# Side-chain chemistry of a minibinder against the ORP1 PH domain

A surface that mixes exposed aromatic rings with charged side chains poses a chemical problem: a binder must cover the rings without stripping water from charges it cannot pair. The PH domain of human oxysterol-binding protein-related protein 1 (ORP1) presents such a site, approached here with an 86-residue minibinder. All structures and binding effects are computed with a model rather than measured.

Target sequence: LKRYEGPLWKSSRFFGWRLFWVVLEHGVLSWYRKQPDAVHNIYRQGCKHLTQAVCTVKSTDSCLFFIKCFDDTIHGFRVPKNSLQQSREDWLEAIEEHSA

Starting binder: MDEDDVEVEEELDPNGTINASSLEVSPRALRVIARRYARELPGETVRLVPVRRYAEAGEPLVDVVVRIGGDDYLFIFRADADEPLN

Structure prediction before any mutation:
């Protein structure tokens, strides 16, 4: 599996959507406050295994997607609107590869 | 500092000055942000990063990006609403 990473807004109950540097590697989704932390694999803010995870989208918001993990937790993400390098669909493809 | 007091500053864009009145963020929306900031990150400075207006599925929306303690947070409002969308 190929490492895939970049910035995503992640849903937060208390702070709206928080910007993280998100990493997909070895079937695990991990998030860090900033890219250098991910490079050095320090201060990881959380992670989820993507075994049998399912992604959903809403047609009303082209940047928004959700991951339902095997443990039934649901995690919401938004692709930053000014990203020229990564689309929502790029992320969905990468996540499906890591969840298979 | 009183934990309910939050100072919110508007930030200039990289190419010029953005007047505070042009941001069109409701006072109540700022209070929602301030309450969440005061509860979670007391003592940190709060800055508004330039906002973006757009329409999604015909609904006018406003993105407000807030930098708190070096972290960026996104709040999405309907153009005339006081509460952010989830």

The binder's fourth strand pairs with the backbone of target Trp17 and Leu19, while its helix lies against the target loop bearing Phe15. Each trial mutates the running best, initially this starting design, and only predicted gains are carried forward.

## Val65→Phe

Binder Val65, on the third strand, rests against target Trp9. From what the model says, phenylalanine likely has no effect on binding. It also meets Trp9, while contacts gained and lost elsewhere may cancel.

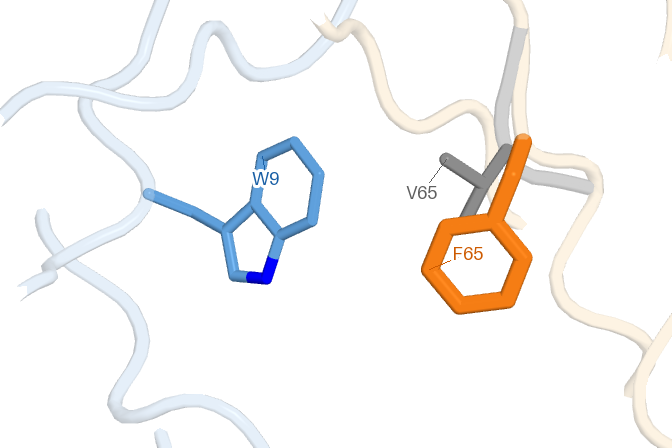
Val65→Phe beside target Trp9, with the old side chain gray, the new one orange and the target blue. In every panel, a dashed line is a polar contact in that particular model; a bond that most other predictions lack is treated as absent in the text.

## Tyr73→Gln

Binder Tyr73, on the fourth strand, lies against target Phe15 and Arg18. Against the running best, glutamine is predicted to make a poorer binder. Its placement is uncertain, so lost aromatic packing is only a plausible explanation.

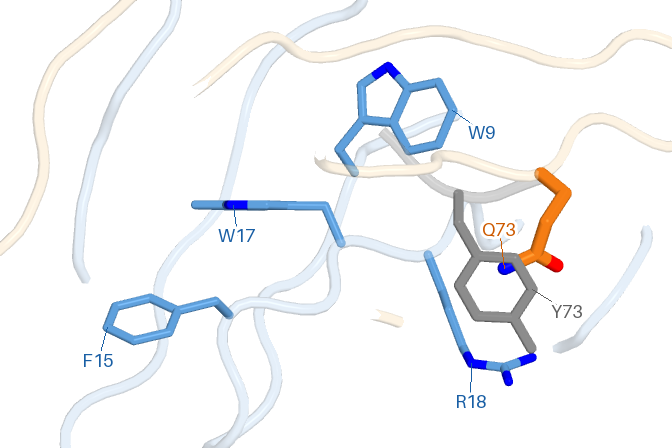
Tyr73→Gln with target Trp9, Phe15, Trp17 and Arg18.

## Pro50→Arg + Val66→Ile + Asp72→Leu

Binder strand residues Pro50 and Val66 make no lasting target contact, whereas Asp72 touches target Trp9 and Leu19. The combination is likely a large improvement in modelled binding and becomes the running best.

Leu72 keeps both partners and the backbone hydrogen bond to Leu19, while Arg50 and Ile66 stay out of steady contact. Hydrocarbon probably suits this nonpolar patch better than a carboxylate, which is costly to dehydrate, although no mutation is tested separately.

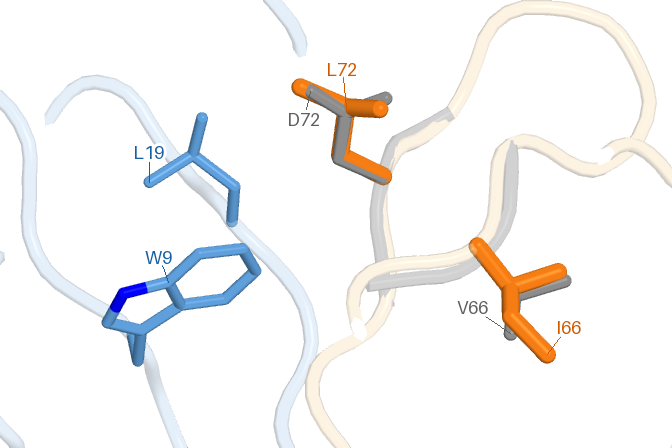
Asp72→Leu and Val66→Ile with target Trp9 and Leu19.

## Glu56→Gln

Binder Glu56, on the second strand, hydrogen-bonds to the backbone of target Ser62 but sits near the like charge of target Asp61. No effect on affinity is expected from glutamine. It touches target Thr60 and Asp61, perhaps offsetting the lost hydrogen bond by relieving repulsion.

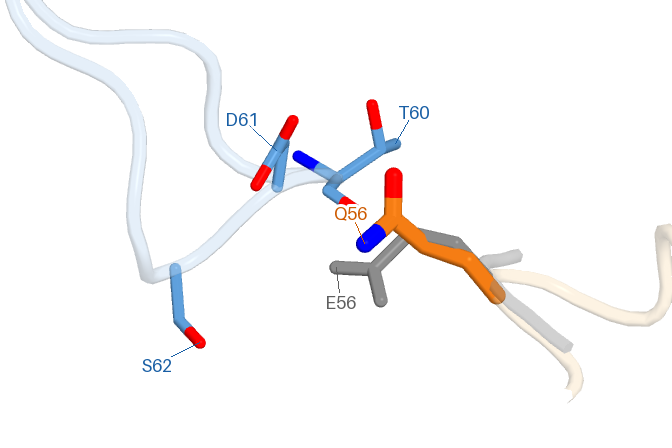
Glu56→Gln with target Thr60, Asp61 and Ser62.

## Glu56→Ser + Asp71→Glu

Binder Glu56 contacts target Asp61 and Ser62, and Asp71, on the fourth strand, forms salt bridges with target Arg18 and Arg33. The modelled interface is likely worse than that of the running best. Glu71 retains both bridges and Ser56 bonds to the backbone of target Thr60, leaving the responsible mutation unclear.

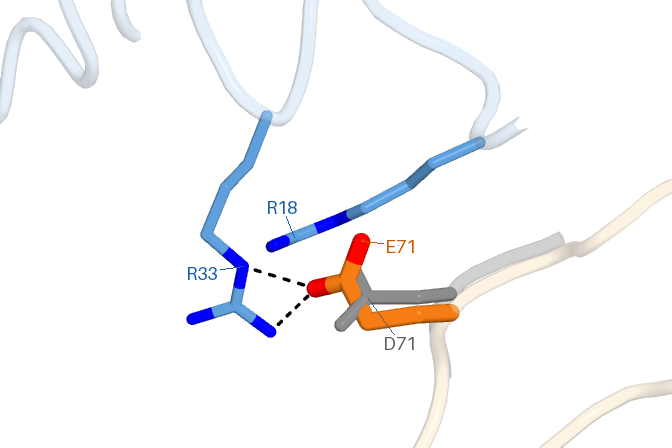
Asp71→Glu with target Arg18 and Arg33.

## Ile76→Tyr

Binder Ile76, on the fourth strand, leans on target Arg78. Tyrosine is predicted to impair binding severely. It adds a hydrogen bond to Arg78, but the binder loses polar contacts with target Phe15 and Lys81, suggesting that the bulky ring disturbs the wider fit.

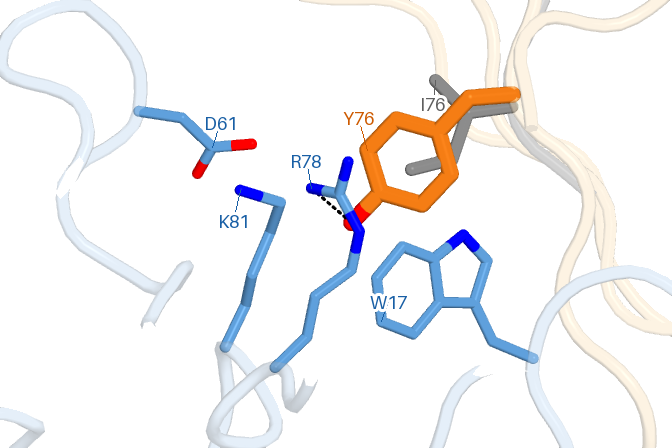
Ile76→Tyr with target Trp17, Asp61, Arg78 and Lys81.

## Tyr37→Ala + Val65→Thr

Tyr37, in the binder's helix, touches target Phe15 and bonds to its backbone, while binder Val65 meets target Trp9. According to the model, the pair likely enhances binding, and both are carried forward.

Ala37 still contacts Phe15, now joined by binder Ile68, and Thr65 only grazes Trp9. A smaller helix residue may let Phe15 settle closer, but either mutation could be responsible.

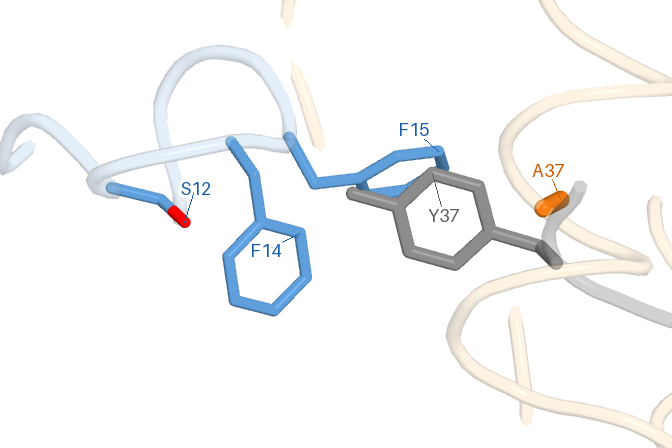
Tyr37→Ala with target Ser12, Phe14 and Phe15.

## Ile33→Tyr + Glu40→Ile + Asp71→Tyr

Binder helix residues Ile33 and Glu40 brush target Phe15 and Phe14, respectively, and Asp71 pairs with target Arg18 and Arg33. The three mutations are predicted to leave a far poorer binder.

Tyr33 remains peripheral and Ile40 contacts both phenylalanines. Tyr71 touches both arginines and hydrogen-bonds to Arg33, but forfeits the salt bridges, a plausible though unisolated cause.

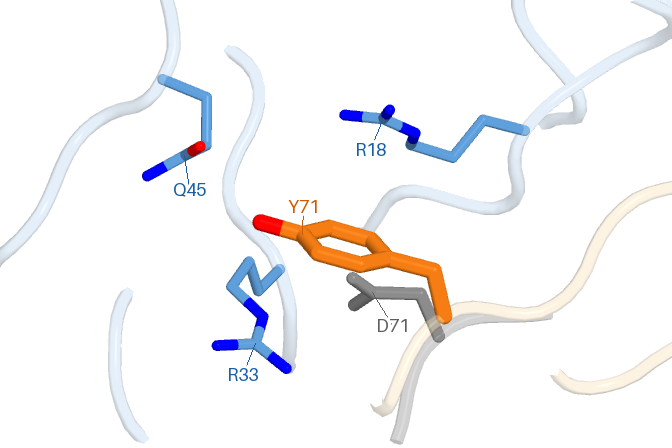
Asp71→Tyr with target Arg18, Arg33 and Gln45.

## Leu74→Phe

Binder Leu74 sits against target Trp9 and pairs with the backbone of target Trp17. The expected effect of phenylalanine on affinity is strongly detrimental. The ring adds contacts with target Trp17 and Arg78, yet binder Glu56 loses its hold on target Asp61 and Ser62. The extra bulk may shift the binder's seating.

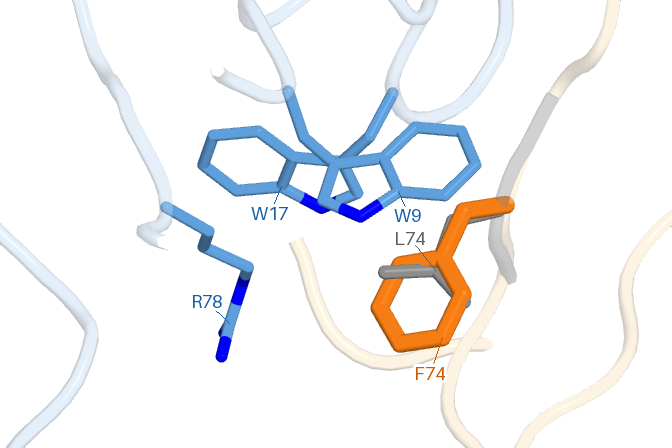
Leu74→Phe with target Trp9, Trp17 and Arg78.

## Glu3→Gln + Ala37→Trp + Leu41→Ala

Binder Glu3, near the amino terminus, hydrogen-bonds to target Asn82, while Ala37 and, marginally, Leu41 touch target Phe15. The set is likely a setback for computed binding.

Gln3 and Ala41 hold no steady contact, Trp37 only skims Phe15, and binder Ile68 and Tyr73 lose that ring. Disrupted packing around Phe15 may explain the result, though the contributions cannot be separated.

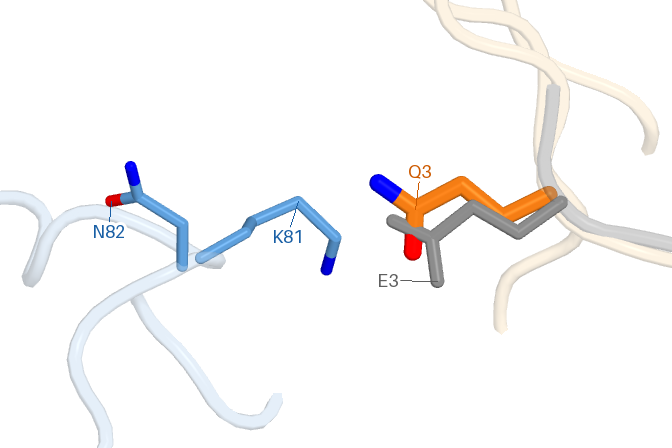
Glu3→Gln with target Lys81 and Asn82.

## Leu41→Phe

Binder Leu41, in the loop after the helix, scarcely reaches target Phe15. With phenylalanine, the modelled interface is likely slightly better than that of the running best, and the mutation is kept. Phe41 makes fuller contact with Phe15, probably because its ring reaches farther.

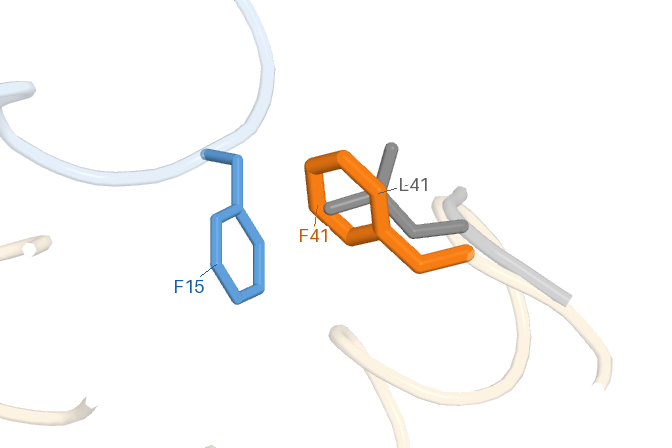
Leu41→Phe with target Phe15.

## Glu40→Tyr

Binder Glu40 now lies against target Phe15. Tyrosine probably makes no difference to predicted binding. Its ring meets target Phe14 instead, apparently an even exchange.

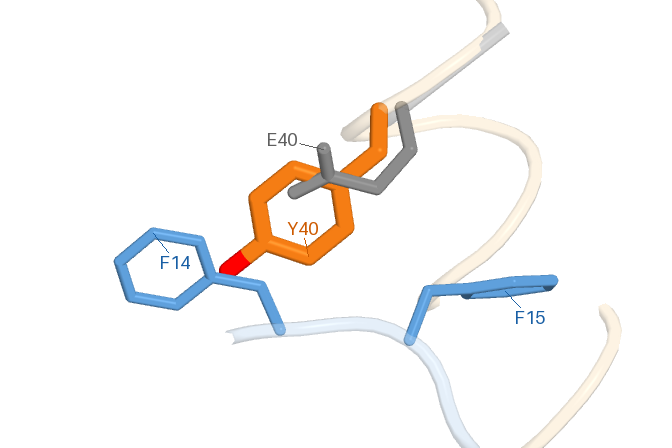
Glu40→Tyr with target Phe14 and Phe15.

## Leu74→Val

Binder Leu74 contacts target Trp9 from the pairing strand. From what the model says, valine likely diminishes binding greatly. It keeps that contact and the backbone bond, and also touches target Trp17, so the contacts do not explain the loss. With both larger and smaller replacements disfavored, leucine's particular shape seems to matter.

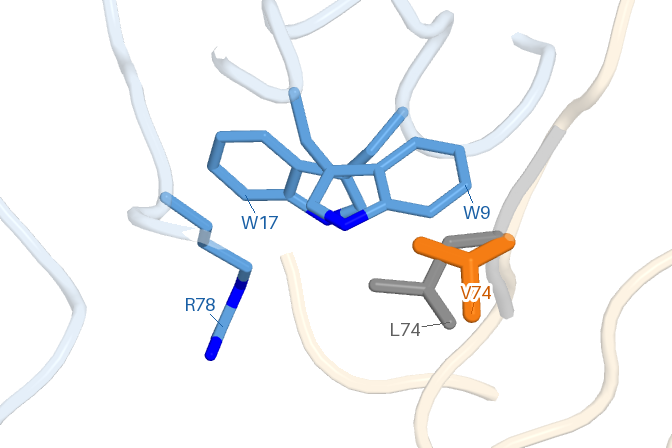
Leu74→Val with target Trp9, Trp17 and Arg78.

## Glu56→Asn

Binder Glu56 hydrogen-bonds to target Ser62 beside target Asp61. Asparagine is predicted to leave binding unchanged. It bonds instead to the backbone of target Thr60, so a shorter, neutral residue apparently serves equally well.

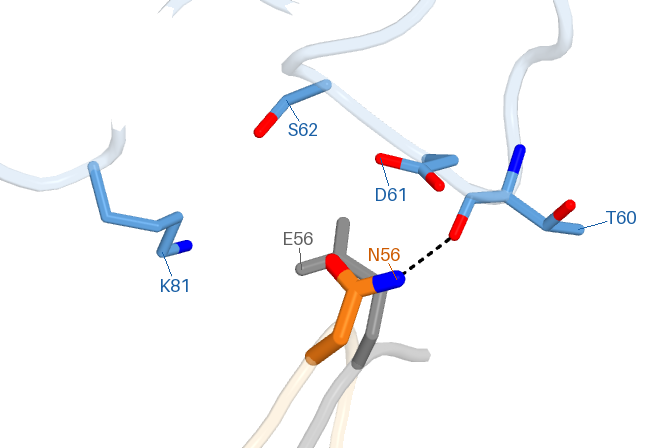
Glu56→Asn with target Thr60, Asp61, Ser62 and Lys81.

## Arg52→Glu

Binder Arg52, on the second strand, lies along target Lys81. No effect on affinity is expected from reversing its charge. Glu52 hardly reaches the lysine and forms no salt bridge, which may be why the opposite charge brings nothing.

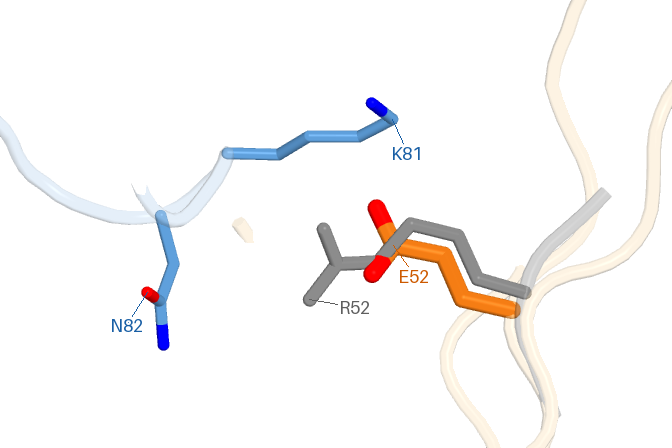
Arg52→Glu with target Lys81 and Asn82.

## Glu56→Ser + Thr65→Leu + Gly69→Arg

Binder Glu56 bonds to target Ser62, Thr65 grazes target Trp9, and the loop backbone at Gly69 bonds to target Arg33. Together the mutations are likely a major setback for modelled binding.

Ser56 switches to the backbone of target Thr60, Leu65 meets Trp9, and Arg69 loses the Arg33 bond. Replacing a flexible glycine with a cation beside an arginine may be costly, but Ser56 also appears in an earlier loss, and neither is isolated.

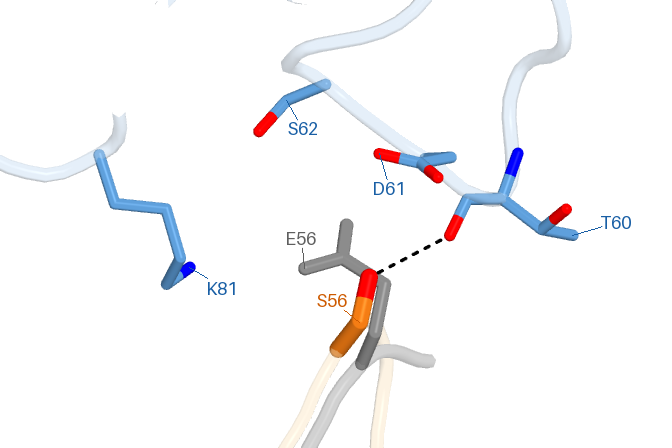
Glu56→Ser with target Thr60, Asp61, Ser62 and Lys81.

## Tyr73→Phe

Binder Tyr73 touches target Phe15 and Arg18, and phenylalanine removes only its hydroxyl. The computed interface is likely equal to that of the running best. Both contacts persist, which, set beside the glutamine result, suggests that the ring does the work.

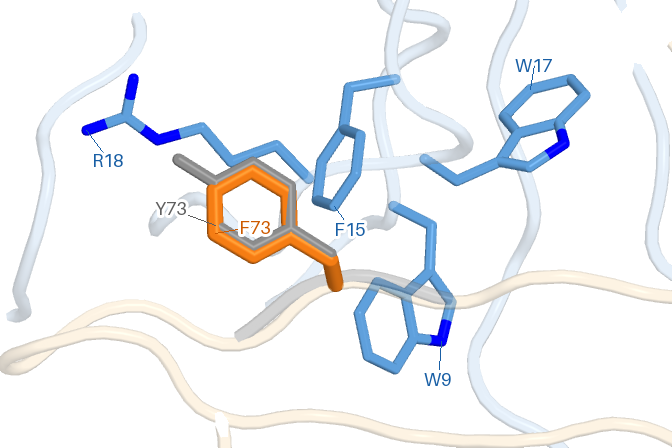
Tyr73→Phe with target Trp9, Phe15, Trp17 and Arg18.

## Glu24→Gly

Binder Glu24 occupies a loop without lasting target contact. Glycine probably improves predicted binding and is carried forward. It gains no partner, so the contacts offer no explanation, although glycine might ease the loop's conformation.

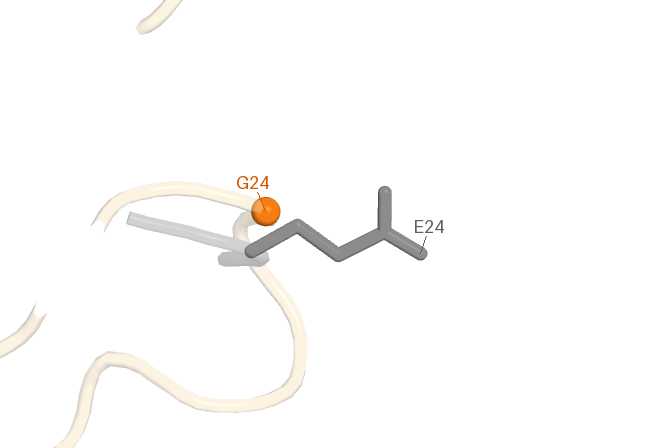
Glu24→Gly, with no target residue near enough to draw.

## Arg36→Glu

Arg36, in the binder's helix, rests on target Phe15. According to the model, glutamate likely has no effect on binding. It keeps the contact, which presumably depends on methylene groups more than on charge.

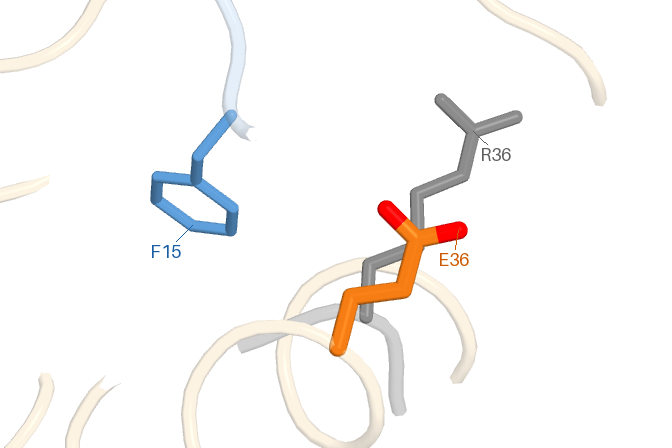
Arg36→Glu with target Phe15.

## The resulting design and the target's preferences

The overall best carries Glu24→Gly + Tyr37→Ala + Leu41→Phe + Pro50→Arg + Val65→Thr + Val66→Ile + Asp72→Leu. It is predicted to bind far better than the starting design, with a confidently modelled interface.

Final binder: MDEDDVEVEEELDPNGTINASSLGVSPRALRVIARRAAREFPGETVRLVRVRRYAEAGEPLVDVTIRIGGDLYLFIFRADADEPLN

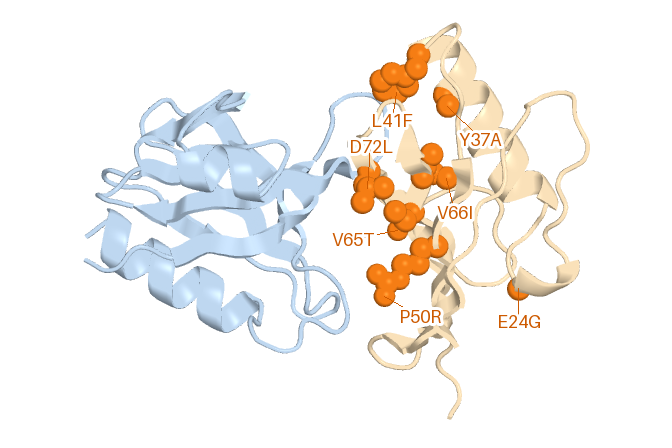
The whole final complex, with the target pale blue, the binder pale orange and side chains that differ from the start as orange spheres.

The predictions favor an interface built on binder residues 71 to 76, paired with the target's backbone. Position 71 suits a carboxylate facing target Arg18 and Arg33, and position 73 an aromatic ring, with or without a hydroxyl. Leucine at 72 covers target Trp9 and Leu19, though its support comes from a combined mutation. Leu74 and Ile76 are best retained, since an aromatic ring at either, or valine at 74, sharply lowers predicted binding despite added local contacts.

Around target Phe15, the predictions favor a nonpolar enclosure of binder Ala37, Phe41, Ile68, Tyr73 and Phe75. Away from the interface, they favor glycine at 24. Binder positions 36, 40, 52 and 56 tolerate the single replacements tried, without gain. On the less certain evidence of combined mutations, the changes to avoid are bulk at 37, arginine at 69, serine at 56 and loss of the negative charge at 71.